# Fitting a minibinder to a mixed patch of charged and nonpolar side chains

This site on a short-chain dehydrogenase from Bacteroidota poses two chemical problems at once. Its nonpolar side chains favor being covered, but among them lie charged groups that are costly to take out of water without a partner. A binder has to accommodate both.

Target sequence: MTTEQIEKFISPEHISKKPVRISFKTRNNVVGLFLDVADFNDLKAKNFWRVVLESNIEDWKKSQNMSLARIFNGAEFTRLAPFNEK

Starting minibinder, 81 residues: GEEEEGRAFSPADVRLFTRIVAESAGQYASPGRARRYVRLFRRELRRAPPGQQERVFLRYFRAYDDPENAALAAELEAEEQ

Computed backbone of the complex, before any changes:
């Protein structure tokens, strides 16, 4: 996906608030929380995004340990969708 | 593109992409191995023609962007010989 497509989806409701289902071209889909931290604009300018995967969201909320977040290349995303919990 | 010219990395780009590579490697490798991997990345980036710097970055980024890519990271380290 383009930077603009990704930002349009996450910016109003999801960034740092709600997890997102991320679909990829060549790997399994993931669920994660997009982060808006100090380097957000620098990464976004290159179509890169910090995402805390679902299994780490609770720990990240408690500690804000950035090692719990991964950096993804947005060019590898094929679709973003709201994640509904079970 | 691959061999096509992208713009050369600015000093700010080098810092940003080095951080990305370092954080990706740090997810899966010991601190010593991650540091060596970053040194190899920066050396290859300095030696690359300006139009090839993005390709160098993507190769090093993909090696550690998923747990299943650790074997590729080991191959990249061996290729620096």
């Amino acid at each position: 996906m383009t930077t603009e497509q990704i930002e349009k989806f996450i910016s109003p409701e999801h960034i740092s608030k709600k997890p997102v289902r991320i679909s990829f071209k060549t790997r399994n889909n993931v669920v994660g929380l997009f982060l808006d931290v100090a380097d957000f604009n620098d990464l976004k300018a290159k179509n890169f995004w910090r995402v805390v995967l679902e299994s780490n969201i609770e720990d990240w909320k408690k500690s804000q340990n950035m090692s719990l977040a991964r950096i993804f290349n947005g060019a590898e995303f094929t679709r973003l969708a709201p994640f509904n919990e079970k | 593109g691959e061999e096509e010219e992208g713009r050369a990395f600015s000093p700010a780009d080098v810092r940003l992409f080095t951080r990305i590579v370092a954080e990706s490697a740090g997810q899966y490798a010991s601190p010593g191995r991650a540091r060596r991997y970053v040194r190899l990345f920066r050396r290859e980036l300095r030696r690359a023609p300006p139009g090839q710097q993005e390709r160098v970055f993507l190769r090093y980024f993909r090696a550690y962007d998923d747990p299943e890519n650790a074997a590729l990271a080991a191959e990249l380290e061996a290729e620096e010989q």

Every structure here is predicted, and every verdict on binding is computed from those structures rather than measured.

The starting binder meets the target mainly through two helices. Helix 1 runs past target K46, L43, R50 and I71, while helix 3 faces target F48, F72 and R27. Target residues are always marked as such, and all others belong to the binder. Each candidate is built from and compared with the baseline, the best design so far.

## 1. E54Y and E68S

Problem: Should I expect E54Y with E68S to boost binding?

Solution: Yes, a large boost is predicted, and this candidate becomes the baseline. On helix 3, E54 has no stable partner, whereas Y54 grazes target F48 and N73. Loop position 68 makes no lasting contact either way. Elsewhere, target K46 gains a backbone hydrogen bond from G1, plus packing and a salt bridge from E4. These additions may explain the gain, though neither substitution can claim it alone.

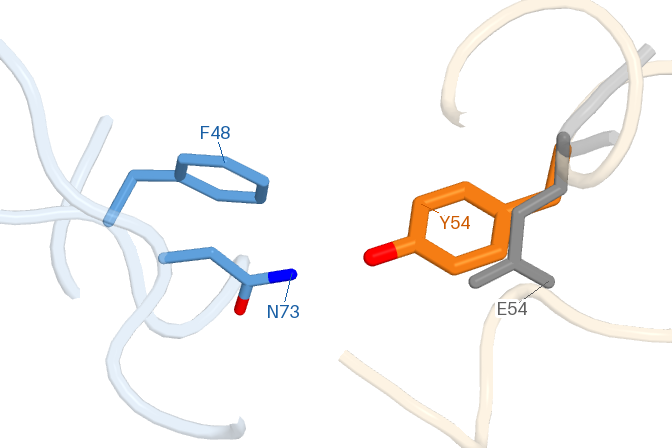
E54Y beside target F48 and N73, with the old side chain in gray, the new one in orange and target residues in blue. Throughout, dashed lines are the polar contacts of just the one model drawn; a bond that most other predictions lack is treated as absent in the text.

## 2. E4K and F61W

Problem: Does the E4K, F61W variant lose affinity for the target?

Solution: Yes, predicted affinity falls sharply, so the baseline stands. E4K removes the N-terminal loop's packing and salt bridge with target K46, as might be expected when an acid becomes a base. On helix 3, W61 still rests on target F48 and also reaches target N73 and E76. That wider contact either fails to compensate or carries its own cost.

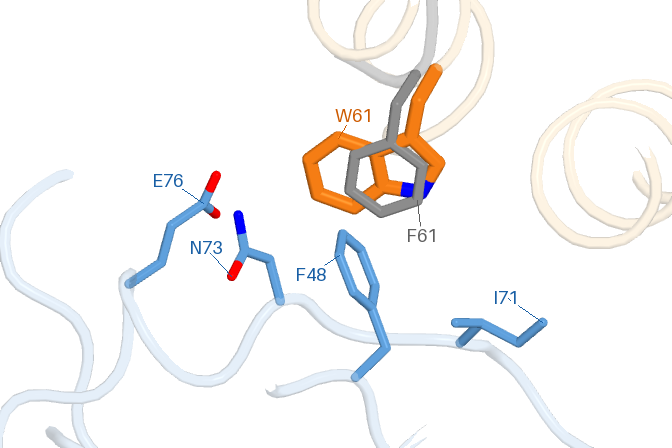
F61W with target F48, I71, N73 and E76.

## 3. L16H, E23D and D66E

Problem: Do L16H, E23D and D66E bring about stronger binding than the baseline's?

Solution: No, modelled binding weakens greatly. In the baseline's helix 1, L16 lies against target D42 and K46, while E23 pairs with target R50 and touches target I71. Loop residue D66 only brushes target R27. The candidate cannot be placed reliably on the target, so its contacts offer no explanation.

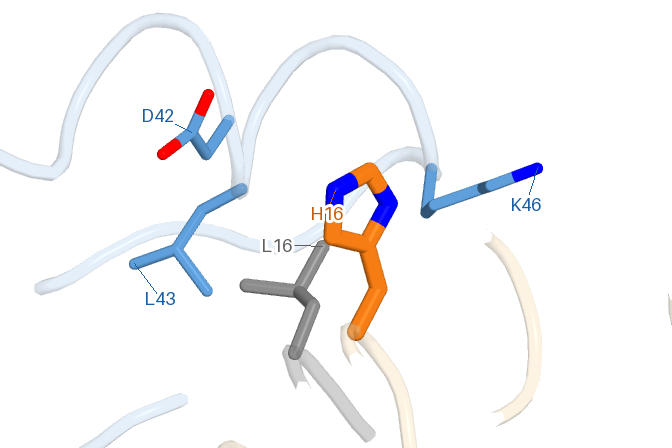
L16H with target D42, L43 and K46.

## 4. F17R and D65N

Problem: I'm deciding whether to order the F17R, D65N variant. Does it bind better or worse than the baseline?

Solution: Much worse, by prediction. F17 on helix 1 leans on target K46, and arginine replaces that packing with a nearby like charge. On helix 3, neutral N65 still makes backbone hydrogen bonds but gives up the salt bridges from D65 to target R27 and R70. Both substitutions plausibly spoil the charge match.

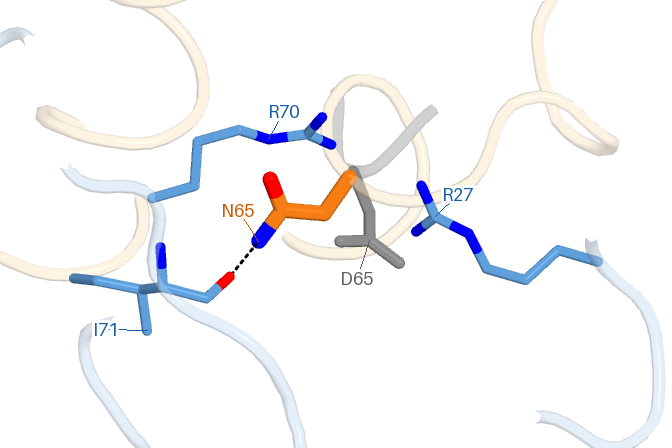
D65N with target R27, R70 and I71.

## 5. E4N, F17Y and E23D

Problem: Suppose someone swaps in E4N, F17Y and E23D. Is that an upgrade for binding?

Solution: No, it is a predicted downgrade. Y17 keeps the packing against target K46, and D23 keeps the salt bridge to target R50 while adding a hydrogen bond to the backbone of target I71. However, N4 and G1 both let go of target K46, which makes the released N-terminal loop a likely cause.

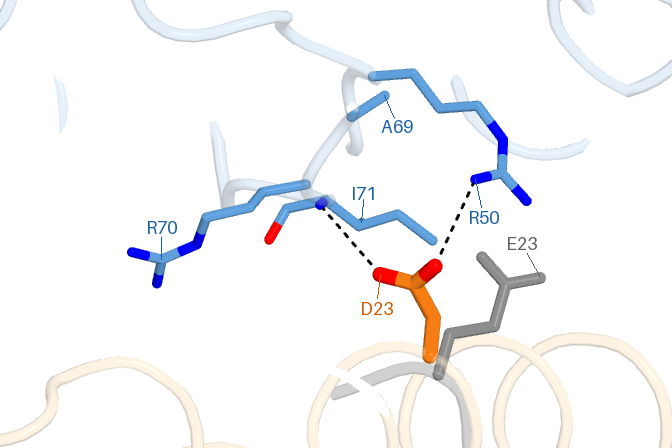
E23D with target R50, A69, R70 and I71.

## 6. S24T and A71G

Problem: Rate S24T with A71G: helps, hurts or neutral?

Solution: It helps in the model, and both substitutions enter the baseline. Neither position 24 on helix 1 nor position 71 on helix 4 holds a steady contact before or after. Threonine adds a methyl group and glycine allows more backbone freedom, but the contacts do not explain the gain.

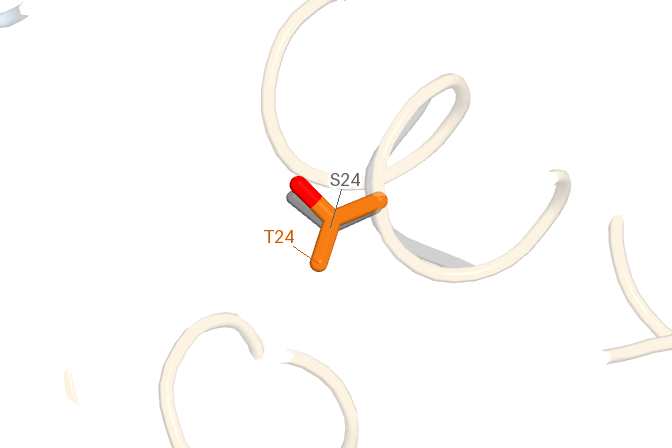
S24T, with no target residue near enough to draw.

## 7. G1Q and F57Y

Problem: Should I expect a boost from G1Q and F57Y?

Solution: No, expect a steep decline. Q1 trades the backbone hydrogen bond with target K46 for a glancing touch on target T3. On helix 3, Y57 meets target F48 just as F57 does. L16 also loses target L43, and Q27 loses its bond to target S67. The altered terminus could be responsible, as could a hydroxyl in nonpolar surroundings.

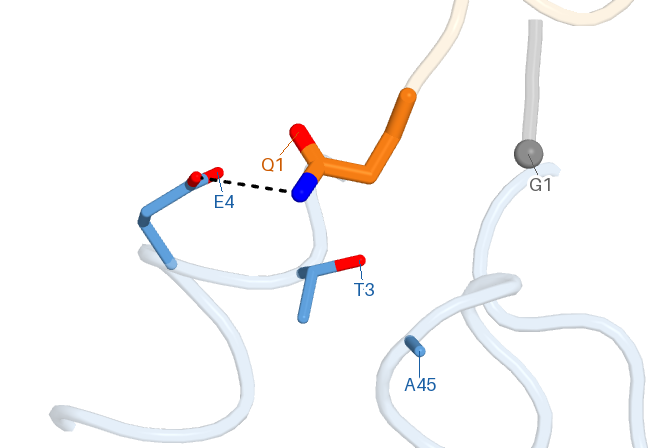
G1Q with target T3, E4 and A45, the old binder laid onto the new pose.

## 8. R7E and F17R

Problem: Does the R7E, F17R variant lose affinity?

Solution: Yes, computed affinity drops. Loop position 7 has no regular partner with either charge. R17 again sets a positive charge beside target K46 in place of a packed ring, and L16 slips off the same lysine. Repulsion and lost packing are reasonable suspects, although R7E may also affect the result.

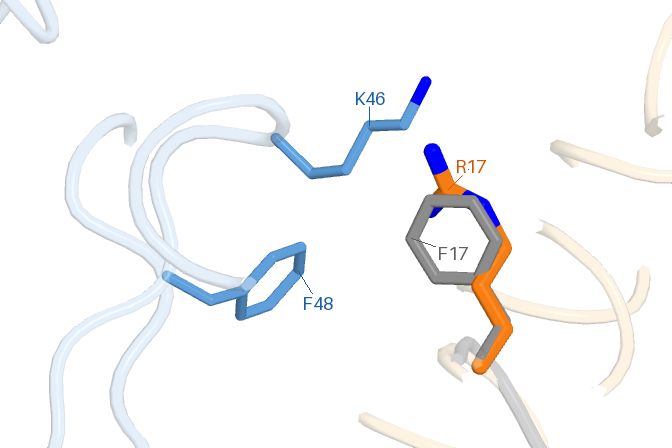
F17R with target K46 and F48.

## 9. Q27H, Y60W and G71A

Problem: Do Q27H, Y60W and G71A give stronger binding than the baseline's?

Solution: Yes, stronger binding is predicted, and all three carry forward. On helix 1, Q27 hydrogen-bonds to the backbone of target S67 and A69. H27 keeps the latter bond and lies against target R70, whose flat charged group can suit a ring. Position 60 on helix 3 and position 71, now alanine again, form no lasting contacts, though either could contribute indirectly.

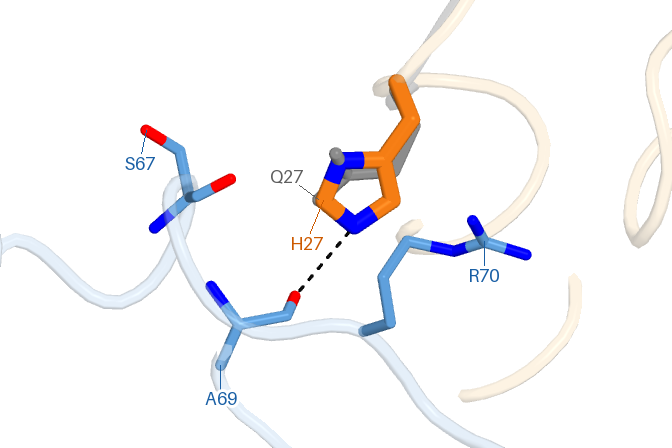
Q27H with target S67, A69 and R70.

## 10. L16Y and R19H

Problem: If I order the L16Y, R19H variant, should it bind better or worse than the baseline?

Solution: Worse, with a large predicted drop. Y16 adds hydrogen bonds to the backbone of target D42 and L43 and reaches target F48, which F61 no longer covers. One turn along helix 1, H19 forfeits the salt bridge from R19 to target D39 and merely skims target R50. The lost charge pair and rearranged packing may outweigh the new bonds.

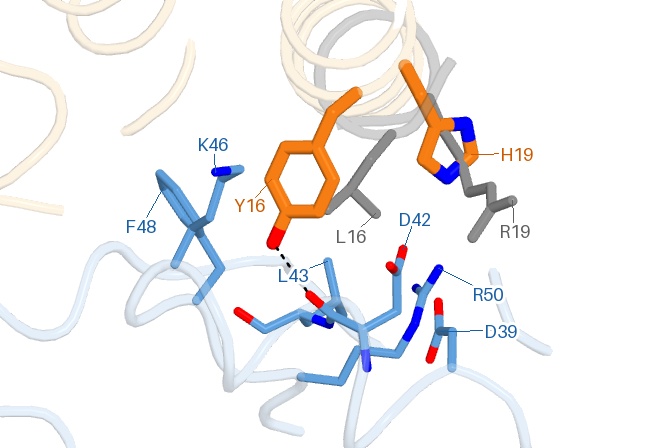
L16Y and R19H with target D39, D42, L43, K46, F48 and R50.

## 11. G51S, F61Y and D65Q

Problem: Would swapping in G51S, F61Y and D65Q be an upgrade?

Solution: No, the model calls it a downgrade. All three sit on helix 3, where position 51 stays out of the interface. Y61 retains target F48 and hydrogen-bonds to the backbone of target I71 and N73. Q65 settles against target F72 but lacks the salt bridges to target R27 and R70, probably the greater loss.

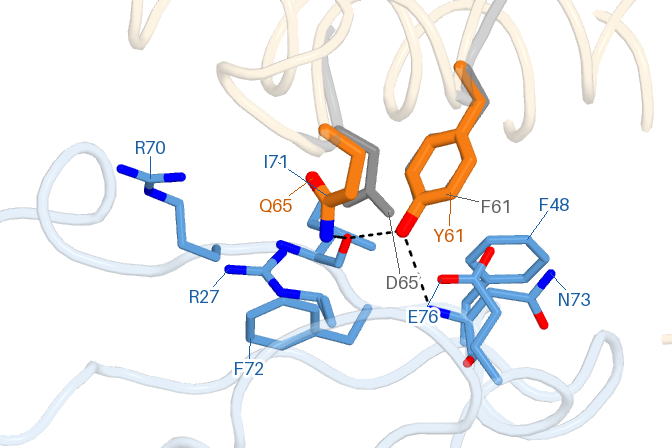
D65Q and F61Y with target R27, F48, R70, I71, F72, N73 and E76.

## 12. E4Q and D65Y

Problem: Rate E4Q with D65Y: helps, hurts or neutral?

Solution: It hurts predicted binding badly. E4 pairs with target K46 and D65 with target R27 and R70, yet neither neutral replacement finds a stable contact. G1 loses its backbone bond too. Removing two acids appears to loosen two separate anchors.

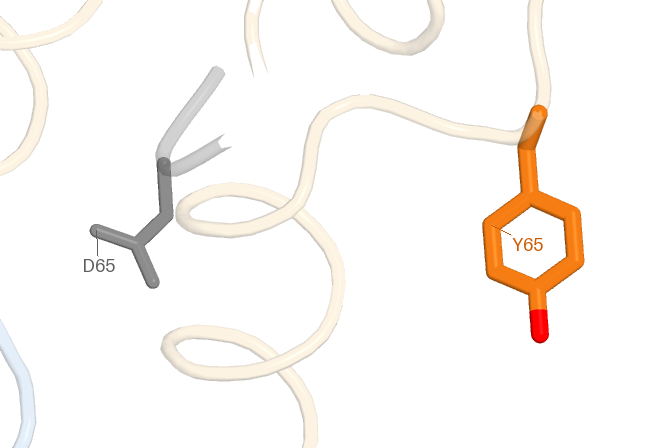
D65Y, with the old binder laid onto the new pose and no target residue near enough to draw.

## 13. H27Q, F57M and D65Y

Problem: Should I expect H27Q, F57M and D65Y to boost binding?

Solution: No, expect a large decline. Q27 regains its bond to target S67 while still touching target R70, and M57 stays on target F48. Y65 finds target F72 but abandons both target arginines. Those missing salt bridges, along with a looser hold of G1 and E4 on target K46, offer the likeliest explanation.

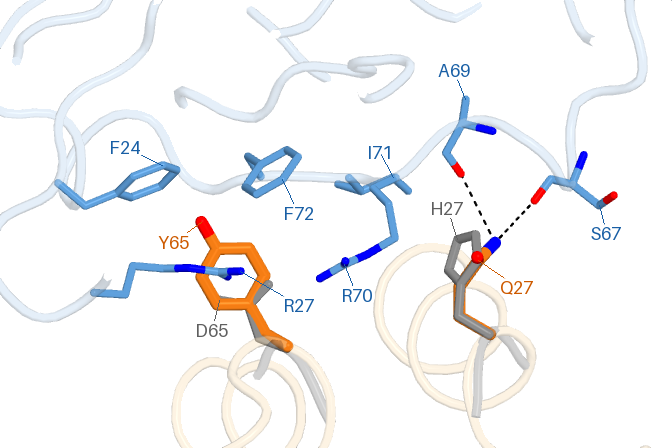
D65Y and H27Q with target F24, R27, S67, A69, R70, I71 and F72.

## 14. D13Q, Y54M and F61K

Problem: Does the D13Q, Y54M, F61K variant lose affinity?

Solution: Yes, the predicted loss is large. D13Q removes a salt bridge from helix 1 to target K46, which G1 and E4 also release. M54 lacks the tyrosine's light contacts. K61 lies along target F48 and I71 but leaves target F72, and its charge is probably costly among these nonpolar groups.

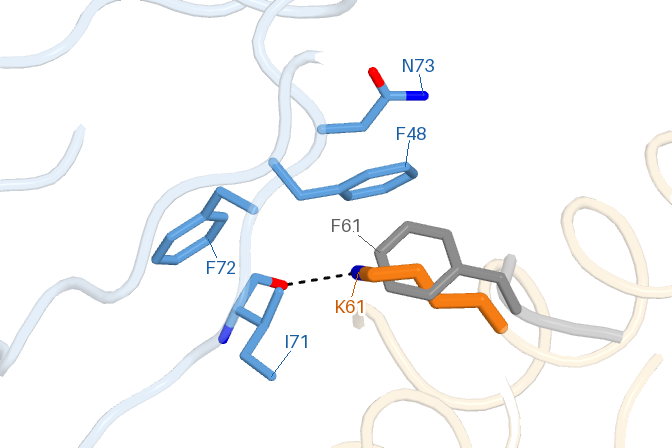
F61K with target F48, I71, F72 and N73.

## 15. F17R, D65Q and L72E

Problem: Do F17R, D65Q and L72E strengthen binding over the baseline?

Solution: No, computed binding is much weaker. R17 brings a like charge to target K46, and Q65 exchanges its salt bridges for a hydrogen bond to the backbone of target I71. Position 72 on helix 4 remains without a partner. The binder shifts, leaving E23 near the acidic target D39, so mismatched charges may act in several places.

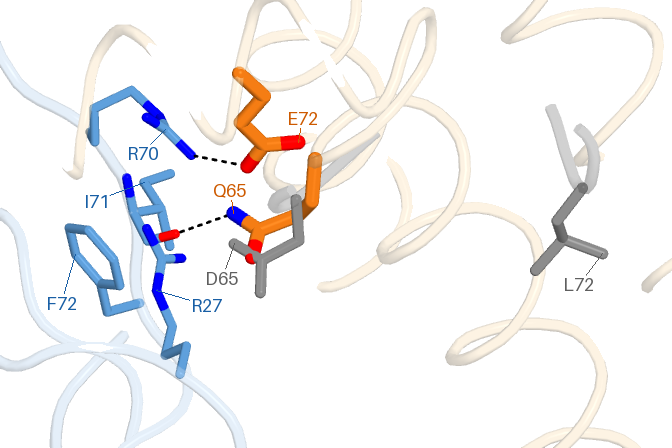
D65Q and L72E with target R27, R70, I71 and F72.

## 16. L16A and F17L

Problem: I'm considering the L16A, F17L variant. Does it bind better or worse than the baseline?

Solution: Far worse, according to the prediction. Together, L16 and F17 cover target D42, L43 and K46, while their smaller replacements scarcely reach the lysine. Nonpolar character alone seems insufficient here without the bulk to fill the gap.

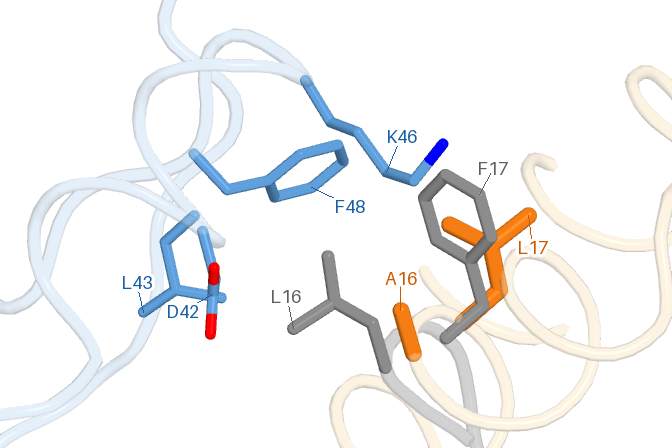
L16A and F17L with target D42, L43, K46 and F48.

## 17. Y54Q and F61N

Problem: Suppose someone swaps in Y54Q and F61N. Is that an upgrade?

Solution: No, it is a major predicted downgrade. Q54 loses the light touch on target F48 and N73, and N61 only grazes target I71, where F61 sits against target F48 and F72. G1 and E4 also detach from target K46. The polar amides are probably poor substitutes for rings on this aromatic surface.

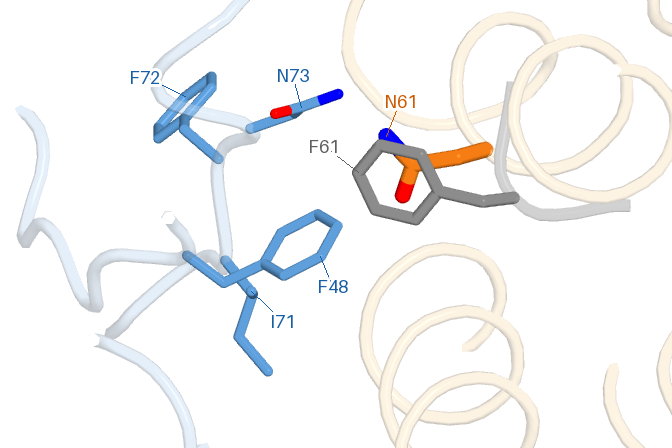
F61N with target F48, I71, F72 and N73.

## What this target wants

Candidate 9 is the best design overall, with a confidently modelled interface and far better predicted binding than the start. It carries S24T, Q27H, E54Y, Y60W and E68S.

Final sequence: GEEEEGRAFSPADVRLFTRIVAETAGHYASPGRARRYVRLFRRELRRAPPGQQYRVFLRWFRAYDDPSNAALAAELEAEEQ

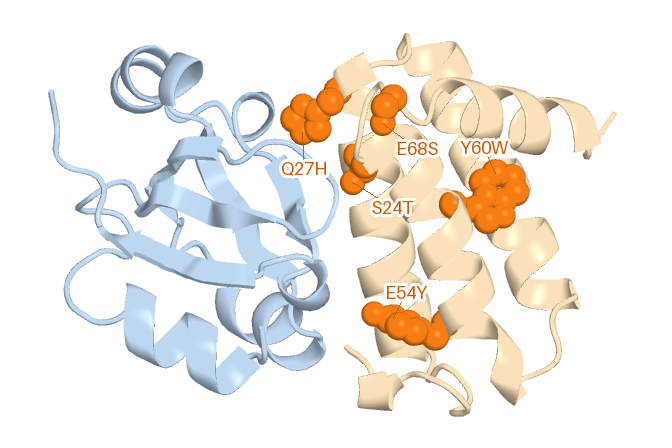
The final complex, with the target in pale blue, the binder in pale orange and side chains that differ from the start as orange spheres.

The predictions favor acids opposite the target's basic residues: D65 for target R27 and R70, E4 and D13 for target K46, and E23 for target R50. In the other direction, R19 and R62 pair with target D39 and E76, respectively.

They also favor well-fitted nonpolar packing. L16 and F17 lie along target K46, while F57, F61 and the unvaried I20 gather on target F48. At the edges, the best design has G1 bonded to the target backbone, H27 against target R70 and Y54 near target F48.

The changes to avoid, by these predictions, are neutralizing position 4 or 65, placing positive charge beside target K46, shrinking the pair at 16 and 17, and replacing the ring at 61 with a charged or small polar side chain. Extra hydrogen bonds do not rescue the candidates that give up salt bridges. Because every candidate combines substitutions, each preference at a single position remains an inference.